Antibody Fv variants against a bacterial DUF7508 domain-containing protein

The target is a bacterial DUF7508 domain-containing protein: MSIRLDKEWSPLSDSERLPAQLGVFELGDHRGQILQVGYAGGRSQFGLRGAVAEAAQGLAAADRFRVEVTTAYLTRYRELLMAYVEDHGALPPANAPEPSLGRLTRG

The starting binder is an antibody Fv: VH: QVQLVQSGAEVKKPGASVKVSCKAFGYTSDNYVIHWVRQAPGQGLEWVGWIVMNLGMTRYAQKFQGRVTMTRDTSISTAYMELSRLRSDDTAVYYCARVEVVNEGPILLYWGQGTMVTVSS VL: DIQMTQSPSSVSASVGDRVTIACQASQSIGTSLNWYQQRPGKAPQLLIYKASSLLSGVPSRFSGSGSGTDFTLTINSLQPEDFATYYCQQSYTSVRTFGGGTKLEIK

Predicted structure:
Amino acid sequence: MSIRLDKEWSPLSDSERLPAQLGVFELGDHRGQILQVGYAGGRSQFGLRGAVAEAAQGLAAADRFRVEVTTAYLTRYRELLMAYVEDHGALPPANAPEPSLGRLTRG
Amino acid sequence: QVQLVQSGAEVKKPGASVKVSCKAFGYTSDNYVIHWVRQAPGQGLEWVGWIVMNLGMTRYAQKFQGRVTMTRDTSISTAYMELSRLRSDDTAVYYCARVEVVNEGPILLYWGQGTMVTVSS
Amino acid sequence: DIQMTQSPSSVSASVGDRVTIACQASQSIGTSLNWYQQRPGKAPQLLIYKASSLLSGVPSRFSGSGSGTDFTLTINSLQPEDFATYYCQQSYTSVRTFGGGTKLEIK
Repeated sequence: MSIRLDKEWSPLSDSERLPAQLGVFELGDHRGQILQVGYAGGRSQFGLRGAVAEAAQGLAAADRFRVEVTTAYLTRYRELLMAYVEDHGALPPANAPEPSLGRLTRG
Repeated sequence: QVQLVQSGAEVKKPGASVKVSCKAFGYTSDNYVIHWVRQAPGQGLEWVGWIVMNLGMTRYAQKFQGRVTMTRDTSISTAYMELSRLRSDDTAVYYCARVEVVNEGPILLYWGQGTMVTVSS
Repeated sequence: DIQMTQSPSSVSASVGDRVTIACQASQSIGTSLNWYQQRPGKAPQLLIYKASSLLSGVPSRFSGSGSGTDFTLTINSLQPEDFATYYCQQSYTSVRTFGGGTKLEIK
């Protein structure tokens, strides 16, 4: 079993149907490149639905998402970030600090 | 504006260890990756490894496995690289560089000034 | 690891000349190729990312091209400050492999 999020992408327009539950998510661009790894924890209003919506508002390139419902969201969040850094030697674009060329907001 | 400031030059004997520090200024977030790159006198750039500041996760070039340890102290925004069992061909300037993502391309954008490590008997 | 081969290892040129530096990857890296300039005694500085994108503030006389395995850095109308060493670097994997460098010297 891969520590990666091995799910088909969903169009961002489907995010309104997400459950208000705890878990992790990935936002992707139109090519399926991961832009952000995030989570919905116990403090997240509306769970994954709210967390995905908030993250997408600050990210013009966001086109699609995928999620995993889990109470172990911090562990899974770290695992998804680890997998991304193993592949890229960098955090995802929206997980990194804003460079001097532009600004990304966090949810 | 991010700035990376490294510790000062070191002179070591073969068999010793060295620990180089790299302190980041300009952000309070720990959500970034530091890469370490070295350059022997008159030679090209050689990648040593990376550390994820917030997670503590590391990866090292095969050549340095078993001799290099990268750590960090997030309370002072500082990354460390320790190289053990030094030999003369470890003489180099050691750079830290912070990865930034620009238009979805990861780049080594901010570089420290470099730390000269000289290994001589 | 992906090997990066630069050519030539050195170039002698005059102010005003056009210089072309080649970089070849041992496998396809798409456009995940960066170019750095290093002046003597200084840390490397990024010029070009994603094969052809100029970093903000880099003079337009610098250009990059290529994809896959073959890449080129071109400097049009050399200026005195351009005499430095240039490195290509792949960012396709988390292991950041550099080319051997090209030293550009004043003729």

The site centres on a target helix running through Arg78, Leu81, Met82, Val85 and Glu86 to His88, and on the proline-rich stretch from Gly89 to Pro99. Heavy CDR-H2 lies against the helix, light CDR-L3 meets its end, and CDR-H1 and CDR-H3 cover the stretch beyond. Binder residues are always marked heavy or light, and all others are the target's. Numbering is sequential along each chain. All structures and binding effects are computed, with no experimental measurement. Each variant is built on the incumbent, the best design so far.

Heavy W50V/V52F alters a tryptophan lying against target Val85, Glu86 and Gly89, and a valine touching Val85. In summary, the prediction is a setback. No reliable pose emerges, so loss of the broad indole surface and crowding by phenylalanine are both only possible causes.

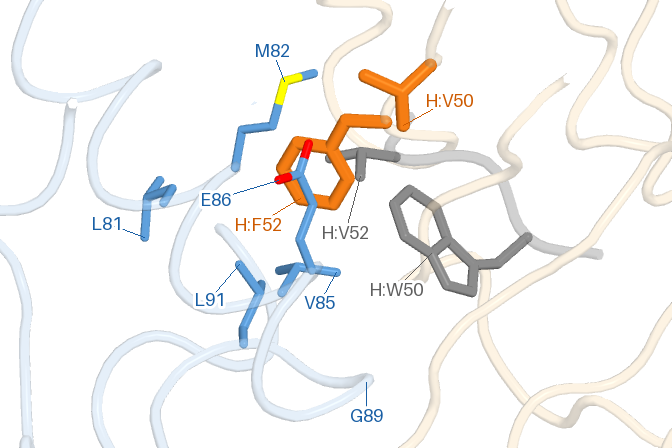
Heavy W50V/V52F near target Val85, Glu86 and Gly89, with old side chains gray, new ones orange and target residues blue. Throughout, dashed lines are the polar contacts of just the one model drawn; only those that persist from model to model count as bonds in the text.

Light S94Y replaces a serine that hydrogen-bonds to the Glu86 backbone, pairs its own backbone with that of Asp87, and rests against His88. The variant is expected to bind more weakly than the incumbent. Its placement is uncertain, but an aromatic ring may be too large for the end of the helix.

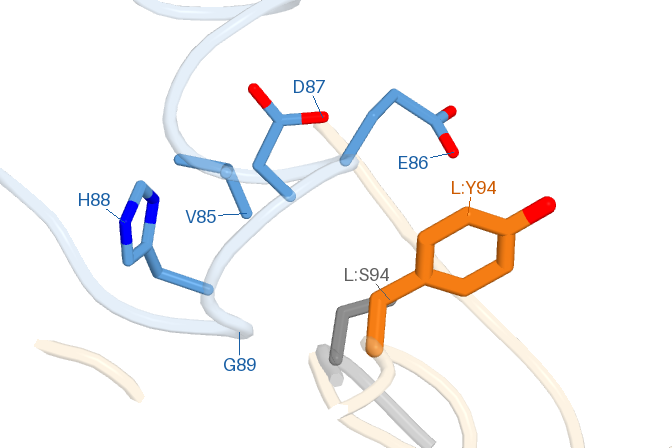
Light S94Y, laid onto the earlier pose, beside target Glu86, Asp87 and His88.

Heavy V52A/E104L/G105V changes the valine touching Val85, a glutamate close to the like-charged Asp29, and a glycine without steady contact. The computed result is much tighter binding, and this variant becomes the incumbent. Heavy Leu104 now lies against Pro93, heavy Ala52 only grazes Val85, and heavy Val105 makes no lasting contact. Heavy Leu55 and heavy Met57 also reach Val85, and heavy Pro106 meets Ala90. Relief of repulsion and closer nonpolar packing plausibly help, although no single mutation can be credited.

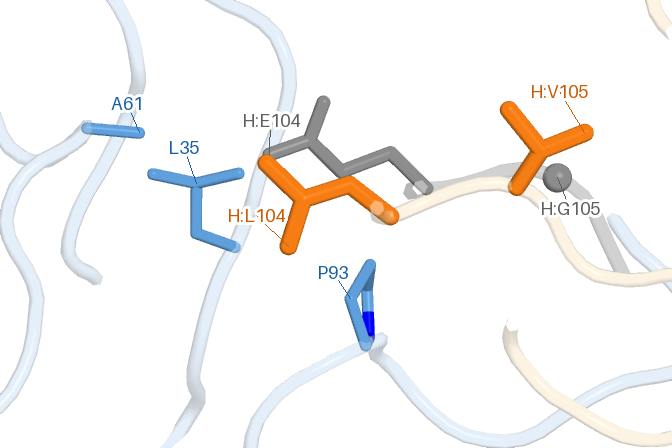
Heavy E104L/G105V with target Leu35, Ala61 and Pro93.

Heavy G26Q/Y32R with light S94N changes a glycine free of steady contact, a tyrosine brushing Leu91, and the serine bonded to the helix end. Binding is predicted to be far looser than the incumbent's. The complex cannot be modelled with confidence; disturbing light Ser94 would fit the tyrosine result, but the heavy mutations may contribute.

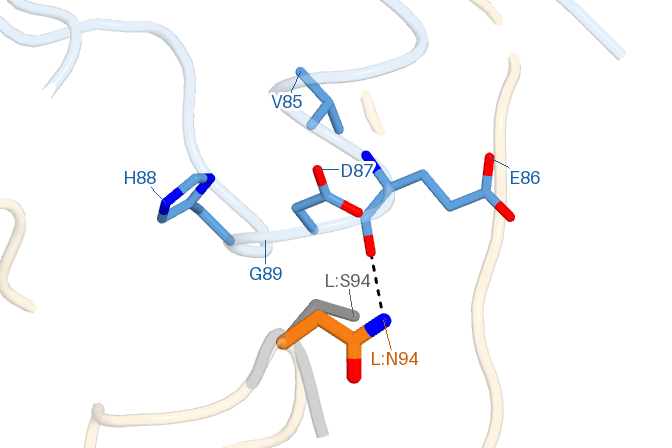
Light S94N beside target Glu86, Asp87 and His88.

Heavy T28A/I107V trims residues in CDR-H1 and CDR-H3, neither in steady contact with the target. The prediction amounts to an improvement, and both mutations are carried forward. The new side chains do not engage the target either, so contacts leave the gain unexplained.

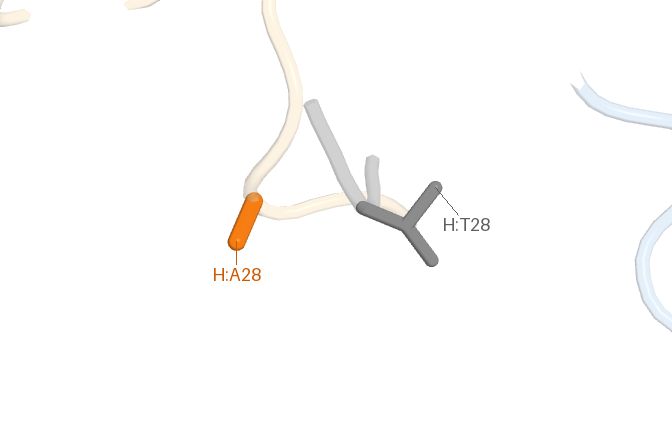
Heavy T28A, with the old binder laid onto the new pose and no target residue close enough to draw.

Heavy W50L/A52F/V101K changes the tryptophan over Val85, Glu86 and Gly89, the alanine grazing Val85, and a valine against Pro93. This variant will presumably bind far more weakly than the incumbent. It yields no dependable pose. As before, a smaller heavy residue 50 accompanies a larger heavy residue 52, and here a charge at a nonpolar contact may add to the cost.

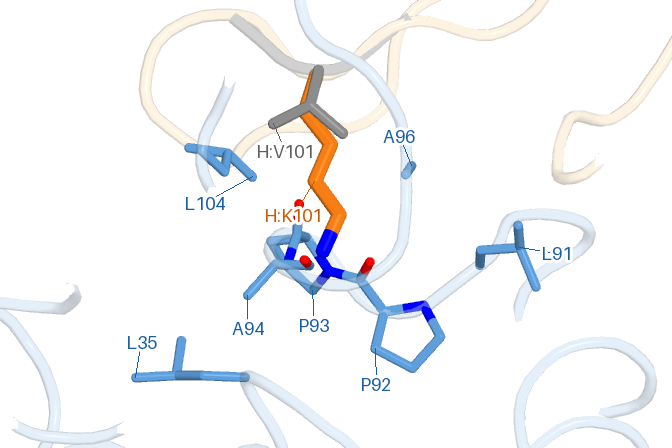
Heavy V101K, laid onto the earlier pose, near target Leu91, Pro93 and Ala96.

Heavy E100G removes a CDR-H3 glutamate that just reaches Pro97 and Pro99. Computed binding is tighter, making this the incumbent. The glycine has no steady target contact. The benefit may come from removing a carboxylate that finds no partner among the prolines, or from greater backbone freedom in the loop.

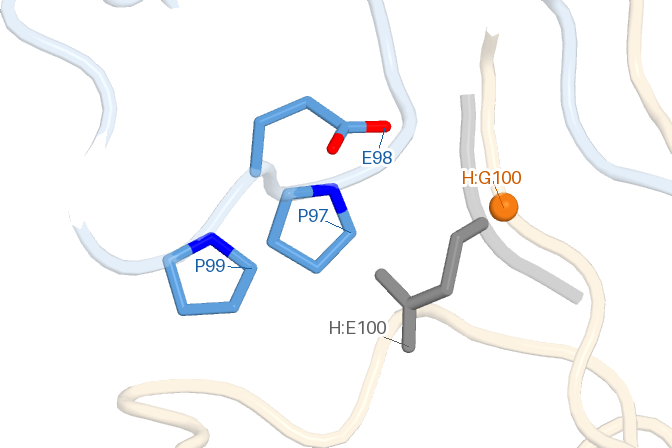
Heavy E100G beside target Pro97, Glu98 and Pro99.

Light S94R replaces the serine that engages Glu86, Asp87 and His88. The modelled binder is likely looser than the incumbent. The arginine keeps the hydrogen bond to the Glu86 backbone and touches all three residues, and both it and heavy Arg59 form salt bridges with Glu86. The backbone pairing with Asp87 disappears, however, suggesting that exposed salt bridges cannot replace the serine's close fit.

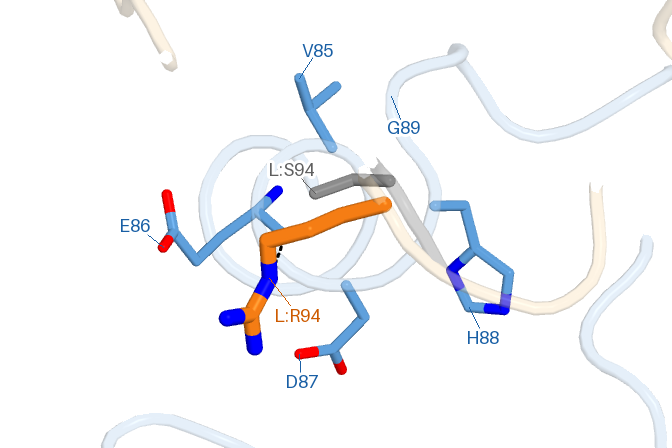
Light S94R with target Glu86, Asp87 and His88.

Heavy G26N/R98Y changes a glycine and an arginine in marginal contact with Pro99 and Pro97, respectively. Overall, the predicted change is neutral, and the incumbent stays. The asparagine still skims Pro99, the new tyrosine has no steady partner, and heavy Tyr27 leaves Pro97. This edge of the interface seems to contribute little.

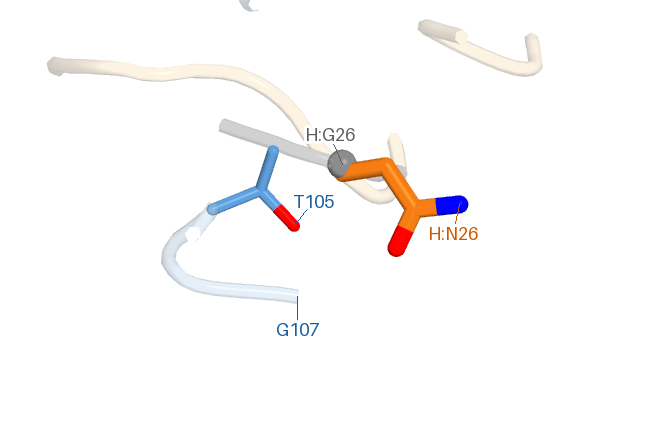
Heavy G26N with target Thr105 and Gly107.

Heavy L55Y/V101K replaces a leucine that spans Arg78, Leu81, Met82 and Val85, with a backbone hydrogen bond to Arg78, and the valine against Pro93. Much weaker binding than the incumbent's is expected. The tyrosine retains only packing against Arg78, while the lysine touches Pro93 and Glu98 and hydrogen-bonds to the backbones of Pro93 and Ala96. These additions apparently fail to offset the lost hydrophobic fit along the helix, though the two effects are not separated.

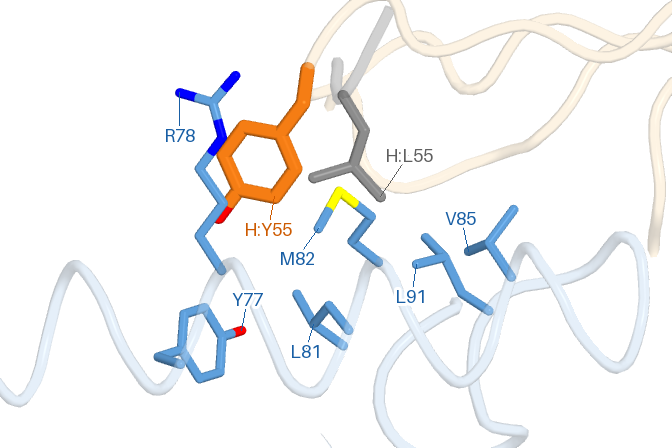
Heavy L55Y near target Arg78, Leu81, Met82 and Val85.

Heavy Y32R with light R96L changes the tyrosine brushing Leu91 and an arginine hydrogen-bonded to the His88 backbone. The calculation gives weaker binding. Heavy Arg32 meets Ala96 and bonds to the Pro97 backbone, but light Leu96 loses hold of the target and heavy Tyr27 leaves Pro97. A leucine side chain cannot donate a hydrogen bond, which is one plausible cause.

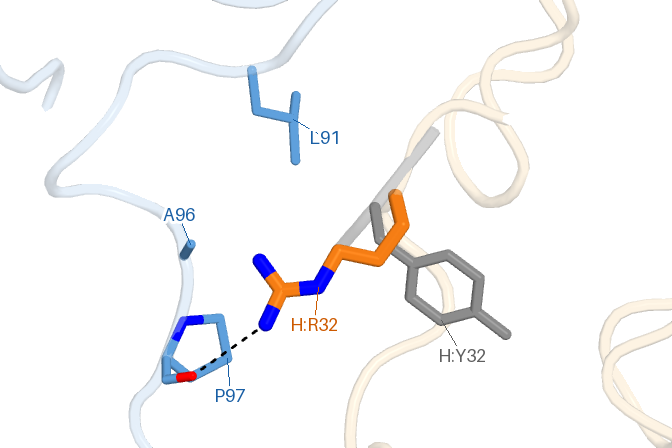
Heavy Y32R with target Leu91, Ala96 and Pro97.

Heavy V33A/R98N shortens a valine seated on Gly89 and Ala90 and the arginine skimming Pro97. The binder is predicted to be much looser than the incumbent. The alanine scarcely reaches Gly89, the asparagine has no steady contact, and heavy Leu55 loses its backbone bond to Arg78. Since heavy position 98 accepted tyrosine earlier, lost packing at heavy position 33 is the likelier, though unproven, explanation.

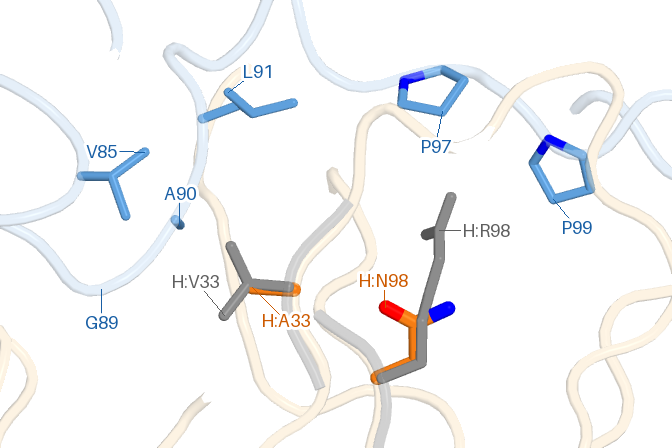
Heavy V33A/R98N near target Gly89, Ala90 and Pro97.

Heavy G26L replaces the glycine that lightly touches Pro99. In sum, the prediction is neutral, and the mutation is not kept. The leucine finds no stable contact and heavy Tyr27 again parts from Pro97, supporting the view that this edge is tolerant.

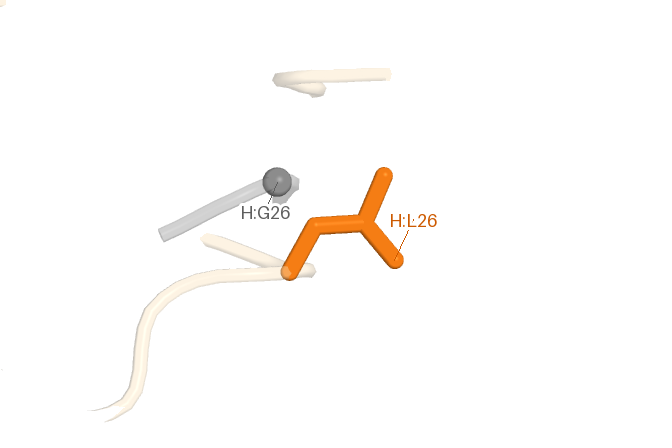
Heavy G26L, with no target residue near enough to draw.

Heavy N31V/W50N/R59E changes an asparagine against Leu91, the tryptophan over Val85, Glu86 and Gly89, and an arginine now only grazing Glu86. The variant is expected to bind far more weakly than the incumbent. No trustworthy pose results. Losing the indole and placing an acid near Glu86 could both be costly.

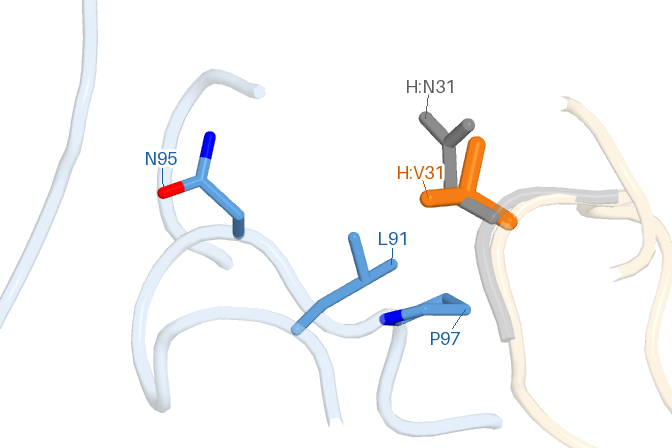
Heavy N31V, laid onto the earlier pose, near target Leu91, Asn95 and Pro97.

Heavy G100E/V101T with light S94G changes the contact-free glycine, the valine against Pro93 and the serine at the helix end. Computed binding is weaker. The threonine keeps Pro93, while light Gly94 retains only the backbone pairing with Asp87. The pose shifts: heavy Arg59 bonds to the Glu86 backbone, heavy Val2 leaves Pro99 and heavy Tyr27 leaves Pro97. Earlier single mutations suggest that both restoring the glutamate and removing the serine contribute.

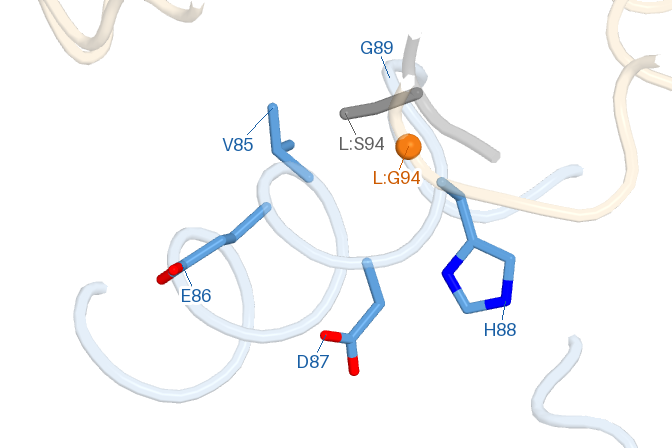
Light S94G beside target Glu86, Asp87 and His88.

Heavy N31M/H35Q/A52W alters the asparagine against Leu91, a histidine that touches Gly89 and bonds to its backbone, and the alanine grazing Val85. The modelled binder is likely looser than the incumbent. The methionine makes only glancing contacts, and the glutamine keeps the hydrogen bond without the packing. The new tryptophan covers Leu81, Met82, Val85 and Leu91, but heavy Leu55 loses Leu81, Val85 and its bond to Arg78. Bulk at heavy position 52 may therefore displace a well-fitted neighbour.

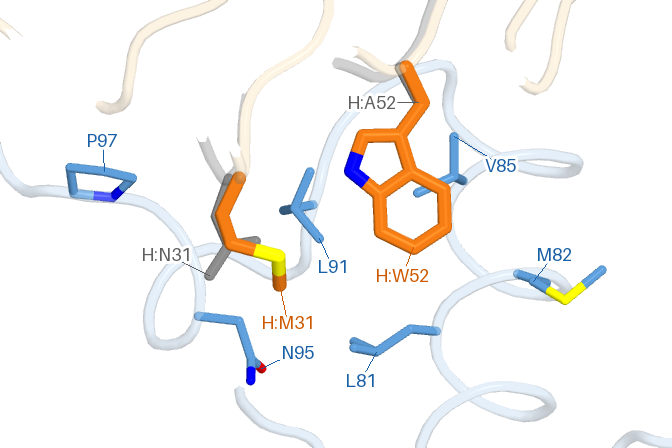
Heavy N31M/A52W with target Leu81, Met82, Val85 and Leu91.

Heavy H35F/N54D/G100A changes the histidine bonded to Gly89, an asparagine just reaching Arg78, and the contact-free glycine. The prediction amounts to a large setback. Phenylalanine merely brushes Gly89, the aspartate still just reaches Arg78, and the alanine has no steady partner. Light Ser94 loses its Asp87 pairing, heavy Val2 leaves Pro99, and light Lys50 approaches the like-charged target Arg31. The lost hydrogen bonds around the helix end offer a likely explanation, without isolating one mutation.

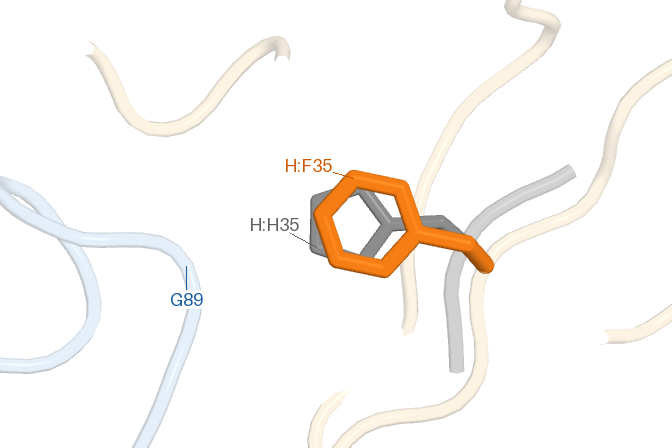
Heavy H35F beside target Gly89.

Heavy V33T replaces the valine seated on Gly89 and Ala90. This variant will presumably bind on par with the incumbent, which is retained. Threonine stays against Gly89 and bonds to its backbone but gives up Ala90, so a similarly shaped side chain appears to trade packing evenly for a hydrogen bond.

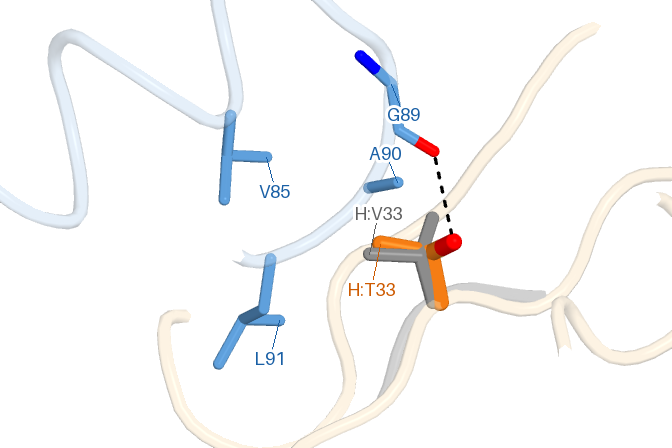
Heavy V33T near target Gly89 and Ala90.

The best design overall carries heavy T28A/V52A/E100G/E104L/G105V/I107V with an unchanged light chain, and is predicted to bind far better than the start, in a confidently modelled pose: VH: QVQLVQSGAEVKKPGASVKVSCKAFGYASDNYVIHWVRQAPGQGLEWVGWIAMNLGMTRYAQKFQGRVTMTRDTSISTAYMELSRLRSDDTAVYYCARVGVVNLVPVLLYWGQGTMVTVSS VL: DIQMTQSPSSVSASVGDRVTIACQASQSIGTSLNWYQQRPGKAPQLLIYKASSLLSGVPSRFSGSGSGTDFTLTINSLQPEDFATYYCQQSYTSVRTFGGGTKLEIK

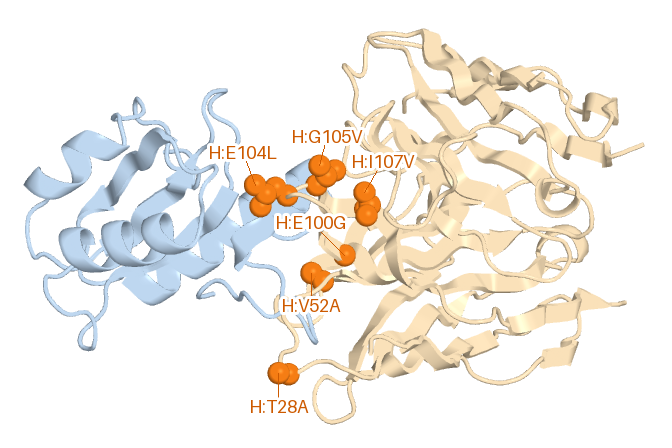
The whole final complex, with the target pale blue, the binder pale orange and side chains that differ from the start as orange spheres.

The predictions favor a binder that covers the target helix with well-fitted nonpolar side chains: heavy Trp50 over Val85 and Gly89, heavy Leu55 and heavy Met57 around Met82 and Val85, and a small residue at heavy position 52 to leave them room. At the helix end they favor hydrogen bonds to the target backbone from Glu86 to Gly89, supplied by light Ser94, light Arg96 and heavy His35, with a branched valine or threonine at heavy position 33. Ala90 and Pro93 suit a nonpolar CDR-H3, with heavy Val99 and heavy Pro106 on the former and heavy Val101 and heavy Leu104 on the latter. Several of these preferences rest on combined mutations, whereas light Ser94 and heavy Gly100 are supported by single ones.

The same predictions argue against acids at heavy positions 100 and 104, bulk at heavy position 52, smaller replacements for heavy Trp50, and substitution of light Ser94. The edge around heavy Gly26 appears to offer little to gain. Added salt bridges or larger side chains are not favored when they cost the backbone hydrogen bonds or the close packing along the helix.